Substitutions in a nanobody designed against a NikR nickel-binding domain

The target was the transcription factor NikR nickel binding C-terminal domain-containing protein from Alphaproteobacteria.

Target sequence: MVAERGLPSRSQMIAELIRHELAEHSGERPDAMLAGTITLIYRAESGRVRHALAQTQLGYVKEVISAQNVFLEDDQAMEVLLVQGPAERLQQLCDALRKVRGVQQIKLVTTTALLPPLHFHGDDAPFDGESTPP

Starting nanobody, numbered sequentially rather than by an antibody scheme: EVQLLESGGGLVQPGGSLRLSCAASGRPISLYGMAWFRQAPGKERELVSEIYIDGSAYYADSVKGRFTISRDNSKNTLYLQMNSLKPEDTAVYYCNAEQASDDKVLDYWGQGTLVTVSS

The predicted pose of the binder on its target:
């Protein structure tokens, strides 16, 4: 038998509003792990801005997963960073990039949907040597 | 938001020196890209110098070797040391703080300080 499709009750609606509010605030905790993108537009006529953007990113090697760069018309460029890390670190990176002179637009968009865990080939146990600790 | 107040302008003879200061309040200057501009009478405002996050600087060709930009984040102040001044350096000098947003550049300007280089 097909169950009747009901409208949400008042308590279901209230619970959904609370869950929505909690989801919106989960990314505000400094230690919350987030994934996302930073998209920026910058002046590209001299290469100086791109160099400064790269220097800034060196402080965030663990958070920046990848970057794409596309040259646009009118001596502009777009860079899109795929990022993951603590919410505070991602905001700090965005803030550091926005103060680079020549950046014209910048937006951080985050989600709690994290990137999958990585496997790497180095999970073999070390060779058992004959060293004896004291 | 951030407010900028320039000082240190005045009348100086050719070959003289001045040090301009830009005191910031409301927000730390470490949040912004900082620069000096100038505008001579009847001319458009021009970039004089800007300072980058690694401490290096850009200088317009007309001032290179004579002017030095610096900042002191602990005093929340940007400086422009101007040496070997020429009559061509006569202008109102402006401090500028720049920050990108989602869809535009946010600019903050001081009121300017007048530098006159004249005998």
């Amino acid at each position: 038998m097909v169950a009747e499709r009901g409208l949400p009750s008042r308590s279901q609606m209230i619970a959904e509003l609370i869950r929505h509010e909690l989801a919106e605030h989960s990314g505000e905790r400094p230690d919350a792990m987030l994934a996302g993108t930073i998209t920026l537009i910058y002046r590209a006529e001299s290469g100086r801005v791109r160099h400064a953007l790269a220097q800034t990113q060196l402080g965030y090697v663990k958070e920046v997963i990848s970057a794409q760069n596309v040259f646009l018309e009118d001596d502009q460029a777009m860079e899109v960073l795929l990022v993951q890390g603590p919410a505070e670190r991602l905001q700090q990176l965005c803030d550091a990039l926005r103060k680079v002179r020549g950046v014209q637009q910048i937006k951080l968009v985050t989600t709690t949907a994290l990137l999958p865990p990585l496997h790497f080939h180095g999970d073999d146990a070390p060779f058992d040597g004959e060293s004896t600790p004291p | 938001e951030v407010q900028l107040l320039e000082s240190g302008g005045g009348l100086v003879q050719p070959g003289g020196s001045l040090r301009l200061s830009c005191a910031a309040s409301g927000r730390p200057i470490s949040l912004y890209g900082m620069a000096w501009f100038r505008q001579a009478p009847g001319k458009e405002r021009e970039l004089v110098s800007e300072i980058y996050i690694d401490g290096s600087a850009y200088y317009a060709d007309s001032v290179k070797g004579r002017f030095t930009i610096s900042r002191d984040n602990s005093k929340n102040t940007l400086y422009l040391q101007m040496n070997s001044l020429k009559p061509e350096d006569t202008a109102v000098y402006y401090c500028n703080a720049e920050q990108a947003s989602d869809d535009k550049v946010l600019d903050y300007w001081g009121q300017g300080t007048l530098v006159t280089v004249s005998s």

All structures and binding effects described here were predicted by computation, and none was measured.

The first design carried Gln99Glu in the binder's CDR3, where the glutamine lay against Arg98 in a target helix. Given this substitution, the model expected greatly diminished binding. The variant could not be placed reliably on the target. A carboxylate beside an arginine sounds attractive, and the contacts did not explain why it fared so badly.

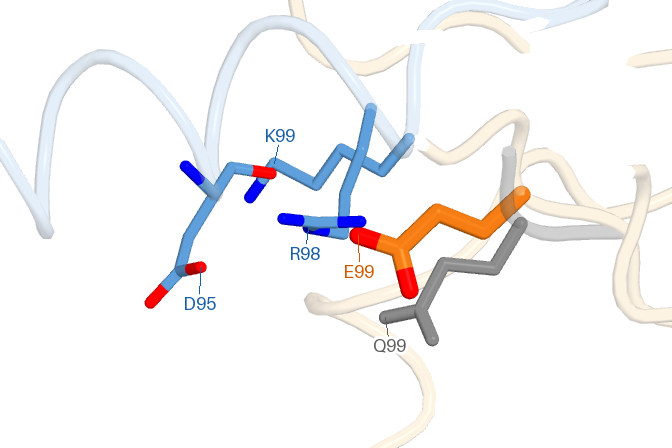
Gln99Glu overlaid on the parent's pose near target Arg98, with the old side chain gray, the new one orange and target residues blue. The close-ups each come from a single predicted structure, whose polar contacts are dashed; the text follows the consensus of the predictions, so the two can differ.

Ala35Asp/Ile53His changed an alanine in CDR1 that touched the target's loop residue Arg101 and an isoleucine in CDR2 that touched target Lys99. With this pair adopted, the binder was predicted to bind more loosely. Asp35 formed a salt bridge to Arg101, and His53 rested on target Thr56 and Ala96. However, binder Glu50 traded its own salt bridge with Arg101 for a backbone contact, and binder Gly33 lost its hydrogen bonds to Lys99 and Arg101. The new interactions apparently cost more than they added.

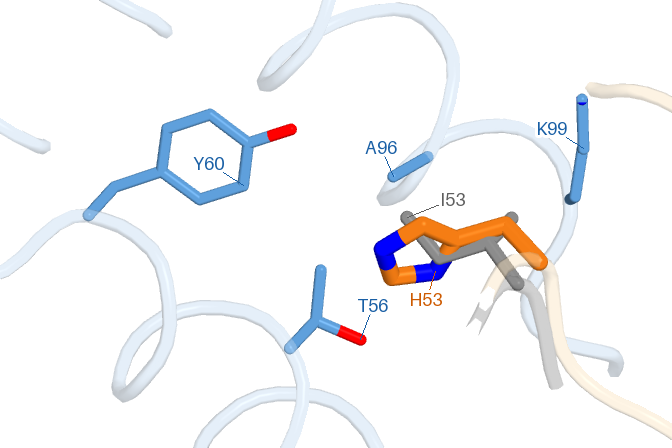
Ile53His near target Thr56, Ala96 and Lys99, with the parent overlaid on the new pose.

Tyr32His/Asp102Asn altered a CDR1 tyrosine that only grazed target Lys99 and a CDR3 aspartate that lay against target Lys107. I'd call the pair a heavy loser for predicted binding. No dependable pose emerged. Removing a negative charge beside a lysine could have hurt, but the two effects could not be separated.

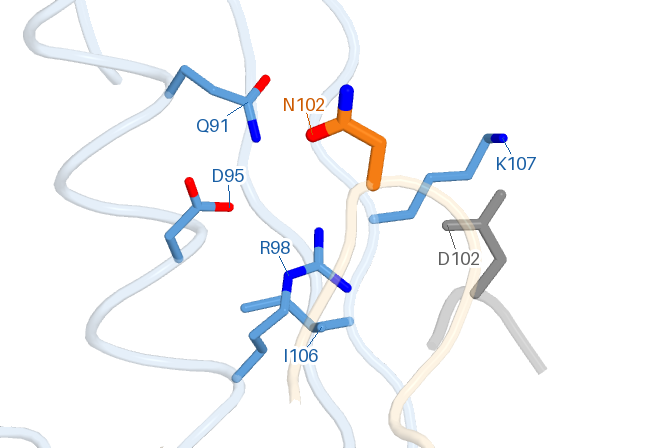
Asp102Asn overlaid on the parent's pose near target Arg98, Ile106 and Lys107.

Tyr58Phe removed the hydroxyl from a CDR2 ring that rested on Arg48 in a target helix. The modelled complex was likely no different in strength from the parent's, and the parent sequence was retained. Phe58 kept the contact, and binder Tyr52 also settled against Arg48. The hydroxyl seemed dispensable.

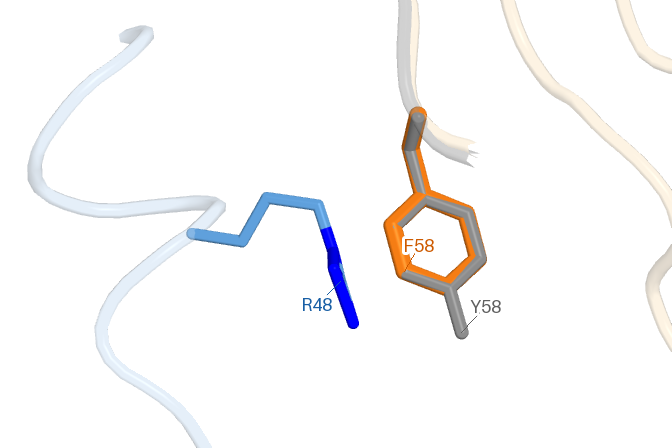
Tyr58Phe beside target Arg48, with the parent overlaid on the new pose.

Gly33Ile/Glu50Asp changed the CDR1 glycine whose backbone hydrogen-bonded to target Lys99 and Arg101, along with the CDR2 glutamate that formed a salt bridge to Arg101. The predicted binding outlook was strongly negative. The model found no convincing arrangement for the complex. A branched side chain may have crowded the close backbone approach, or the shorter aspartate may have fallen short of the arginine.

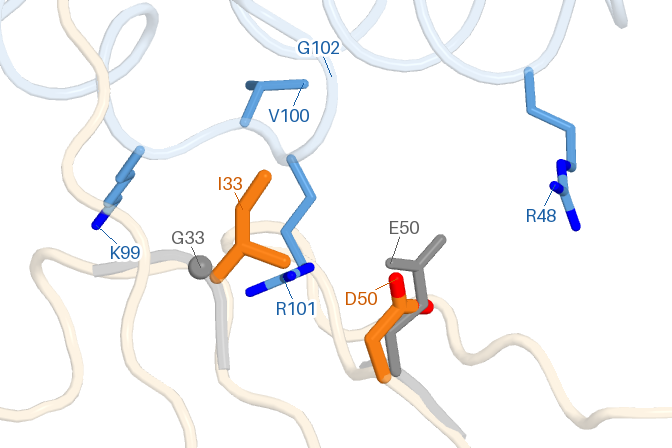
Gly33Ile/Glu50Asp overlaid on the parent's pose near target Lys99 and Arg101.

Ser101Thr/Asp102Glu lay in CDR3, where the serine made a backbone-to-backbone hydrogen bond with Ile106 in a target strand and the aspartate touched target Lys107. Given these substitutions, the model expected improved binding, and this design became the parent sequence. Thr101 kept the bond to Ile106, while Glu102 added a second backbone bond to it and stayed against Lys107. Threonine favors extended backbones and glutamate offers the same charge with longer reach, so either could have helped the loop pair with the strand.

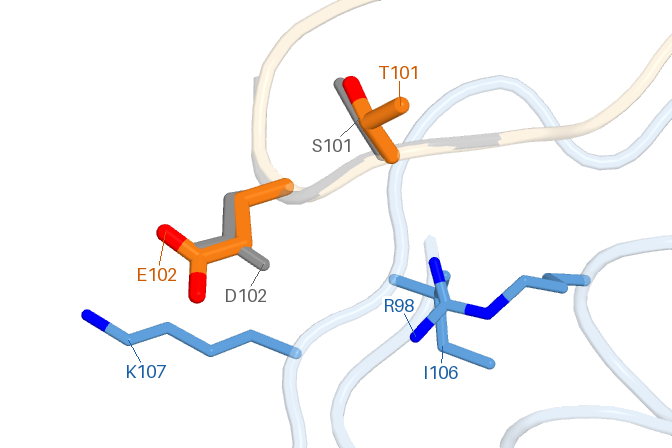
Ser101Thr/Asp102Glu beside target Ile106 and Lys107.

Ala35Pro returned to the small CDR1 residue touching target Arg101. Once proline was in place, the binder was predicted to bind far more loosely. Its position on the target became uncertain. Proline lacks a backbone amide hydrogen and restricts the chain, so it may have distorted the surface that received the arginine.

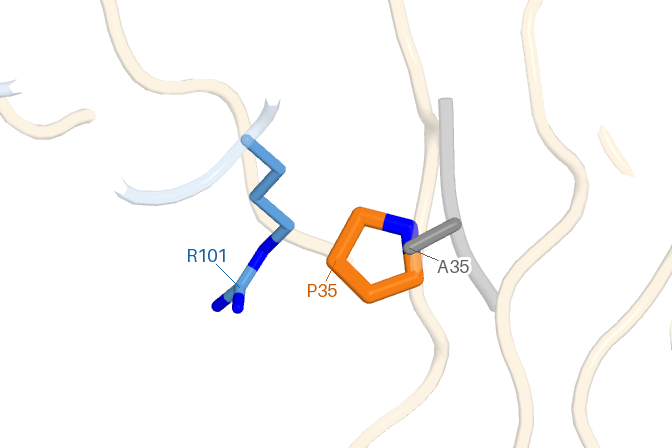
Ala35Pro beside target Arg101.

Glu98Ile replaced a CDR3 glutamate that formed a salt bridge with target Arg101 and hydrogen-bonded to the backbone of target Gly102. I'd call it a winner for predicted binding, and it was carried forward. Ile98 packed against both Lys99 and Arg101 of the target. The glutamate's polar bonds disappeared, as did the links from binder Gly33 and Ile53 to Lys99 and from binder Ala35 to Arg101. Lysine and arginine have long hydrocarbon stems, and covering these was perhaps worth more than a second salt bridge to an arginine already paired with binder Glu50.

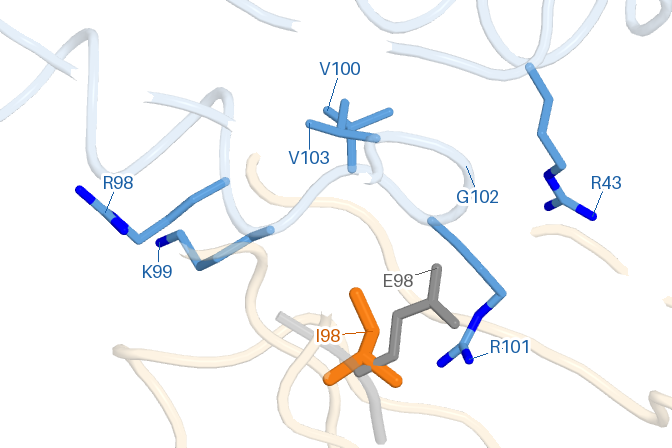
Glu98Ile among target Lys99, Arg101 and Gly102.

Tyr32Leu/Thr101Gln changed the CDR1 tyrosine at the fringe of target Lys99 and the CDR3 threonine bonded through its backbone to target Ile106. The modelled complex was likely much looser than the parent's. Leu32 still brushed Lys99 and Gln101 kept the backbone bond, so the contacts offered no explanation.

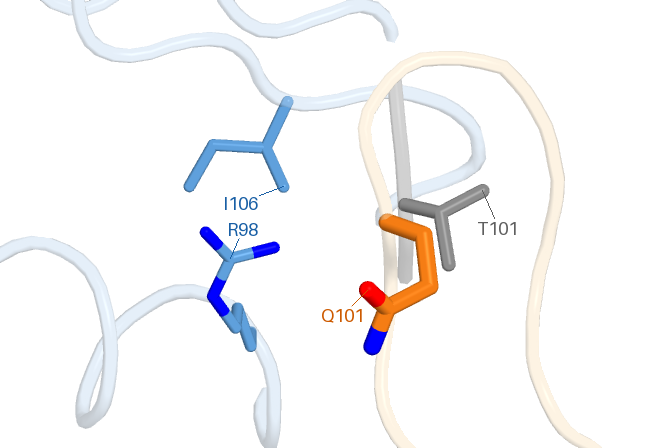
Thr101Gln near target Arg98 and Ile106.

Tyr32Trp/Tyr52Arg replaced two binder tyrosines that made only glancing contact, with target Lys99 and Arg48 respectively. The predicted outlook for binding was very poor. No trustworthy pose was obtained. Arg52 would have brought a positive charge toward another arginine, although the bulkier ring at 32 could equally have been responsible.

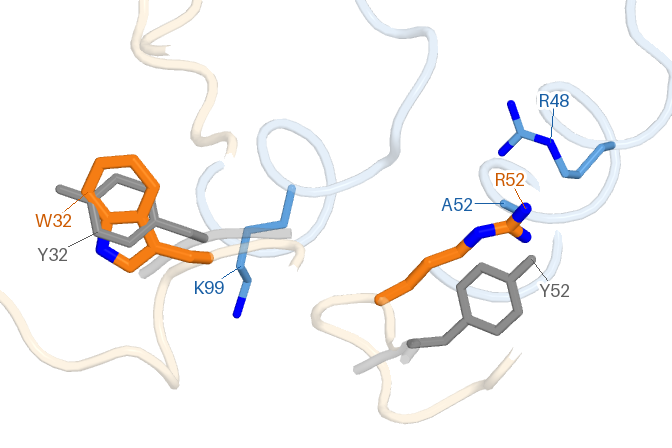
Tyr32Trp/Tyr52Arg overlaid on the parent's pose near target Arg48 and Lys99.

Tyr32Asn changed only the CDR1 tyrosine that skimmed target Lys99. Given this substitution, the model expected sharply diminished binding. Again it could not settle on a pose. This single change showed that a residue can matter while hardly touching the target. Every design that replaced Tyr32 fared much worse, suggesting that the tyrosine supported the shape of the binding loops.

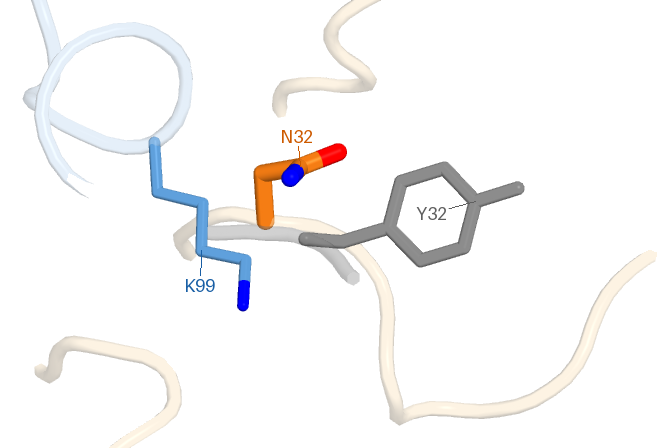
Tyr32Asn near target Lys99.

Tyr58Ser/Lys104Gly trimmed a CDR2 tyrosine that by then had no consistent target contact and a CDR3 lysine that lightly touched target Gln104 and Gln105. With both adopted, the binder was predicted to bind more tightly, and this became the parent sequence. The contacts at both positions were essentially unchanged. Removing a positive charge near a basic surface may have helped, as may glycine's flexibility, but neither substitution was tested alone.

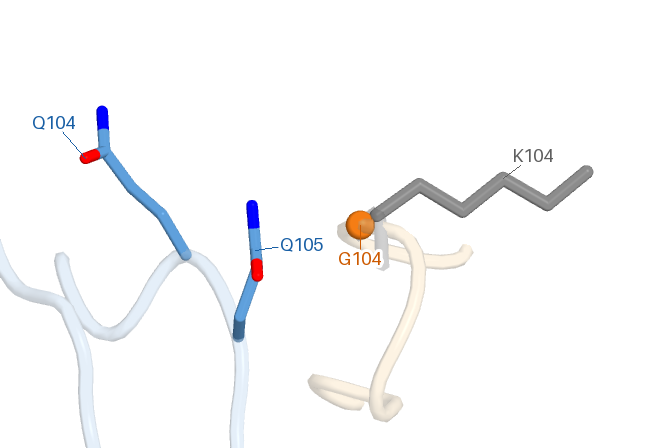
Lys104Gly near target Gln104 and Gln105.

Leu31Asp/Ile53Asp replaced a CDR1 leucine at the edge of target Lys99 and the CDR2 isoleucine, which now rested on target Ala96. I'd call this pair favorable for predicted binding, and both substitutions were kept. Asp53 formed a salt bridge with Lys99, while Asp31 remained peripheral. The bridge was a plausible source of the gain, though the added negative charge at 31 could also have contributed.

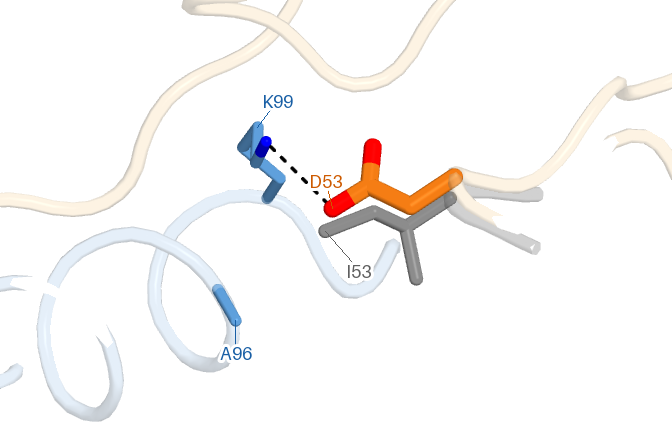
Ile53Asp near target Ala96 and Lys99, with the parent overlaid on the new pose.

Asp31Tyr/Gly33Thr altered two CDR1 residues, the aspartate just reaching target Lys99 and the glycine whose backbone bonded to target Arg101. The modelled complex was likely far weaker than the parent's. Tyr31 made little contact. Thr33 hydrogen-bonded to the backbone of Lys99, but the bond to Arg101 was gone and binder Ile98 no longer packed against Lys99. As with isoleucine earlier, position 33 may have lacked room for a side chain, although both designs carried a second substitution.

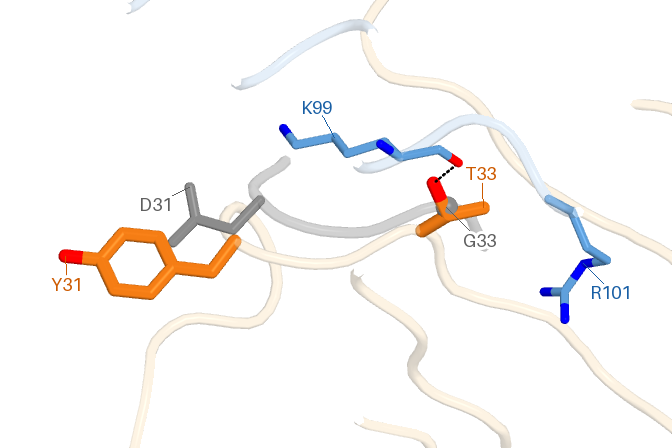
Asp31Tyr/Gly33Thr beside target Lys99 and Arg101.

Ala100Trp/Gly104Phe enlarged two CDR3 residues. The alanine had made backbone hydrogen bonds to target Arg98 and nestled against it and target Val103, while the glycine lay loosely near target Gln104 and Gln105. The predicted binding outlook was strongly negative. The variant had no reliable placement. Tryptophan probably could not fit the alanine's snug site, though phenylalanine may also have disturbed the loop.

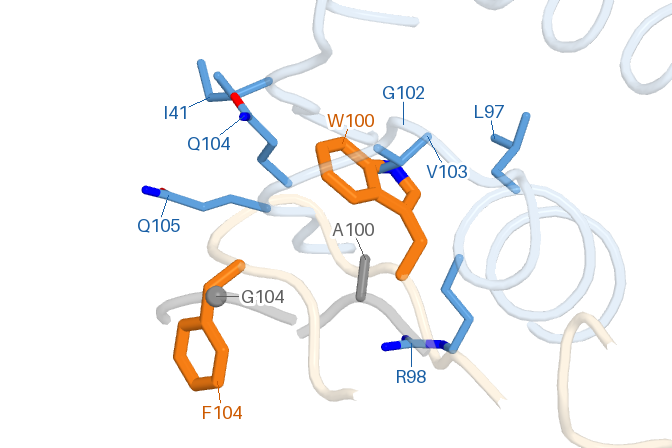
Ala100Trp/Gly104Phe overlaid on the parent's pose near target Arg98, Val103, Gln104 and Gln105.

The best design combined Leu31Asp/Ile53Asp/Tyr58Ser/Glu98Ile/Ser101Thr/Asp102Glu/Lys104Gly. It was predicted to bind far better than the starting nanobody, with a confidently modelled interface.

Final sequence: EVQLLESGGGLVQPGGSLRLSCAASGRPISDYGMAWFRQAPGKERELVSEIYDDGSASYADSVKGRFTISRDNSKNTLYLQMNSLKPEDTAVYYCNAIQATEDGVLDYWGQGTLVTVSS

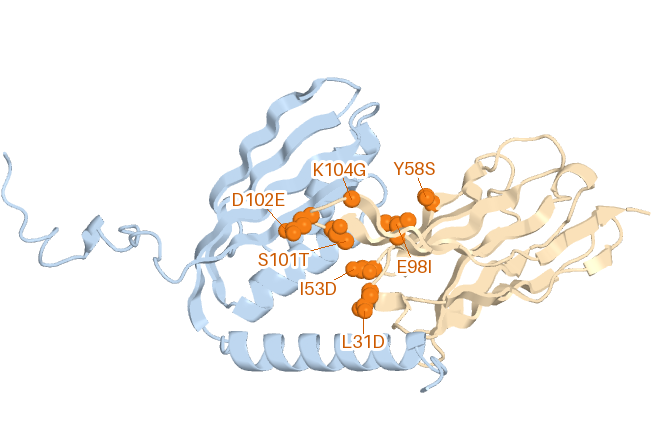
The whole final complex, with the target pale blue, the binder pale orange and side chains that differ from the start shown as orange spheres.

The predictions favored a binder that met this basic surface with well-placed acids, hydrophobic packing and backbone hydrogen bonds. In the final model, target Arg101 was held by a salt bridge from binder Glu50, hydrogen bonds from Asn96 and the Gly33 backbone, and packing from Phe37 and Ile98. Target Lys99 was met by binder Asp53, Ile98 and the Ser30 backbone. Along CDR3, neutral Gln99 and small Ala100 fitted against target Arg98, the backbones of Thr101 and Glu102 paired with target Ile106, and Val105 touched target Gln104. Binder Glu102 also formed a salt bridge to target Lys107.

The predictions argued for keeping binder Tyr32, avoiding proline at 35 and, less certainly, keeping positions 33, 100 and 104 small. They did not favor adding acids indiscriminately: the best design had carboxylates at binder positions 31, 50, 53 and 102, but glutamate did worse than isoleucine at 98 and much worse than glutamine at 99.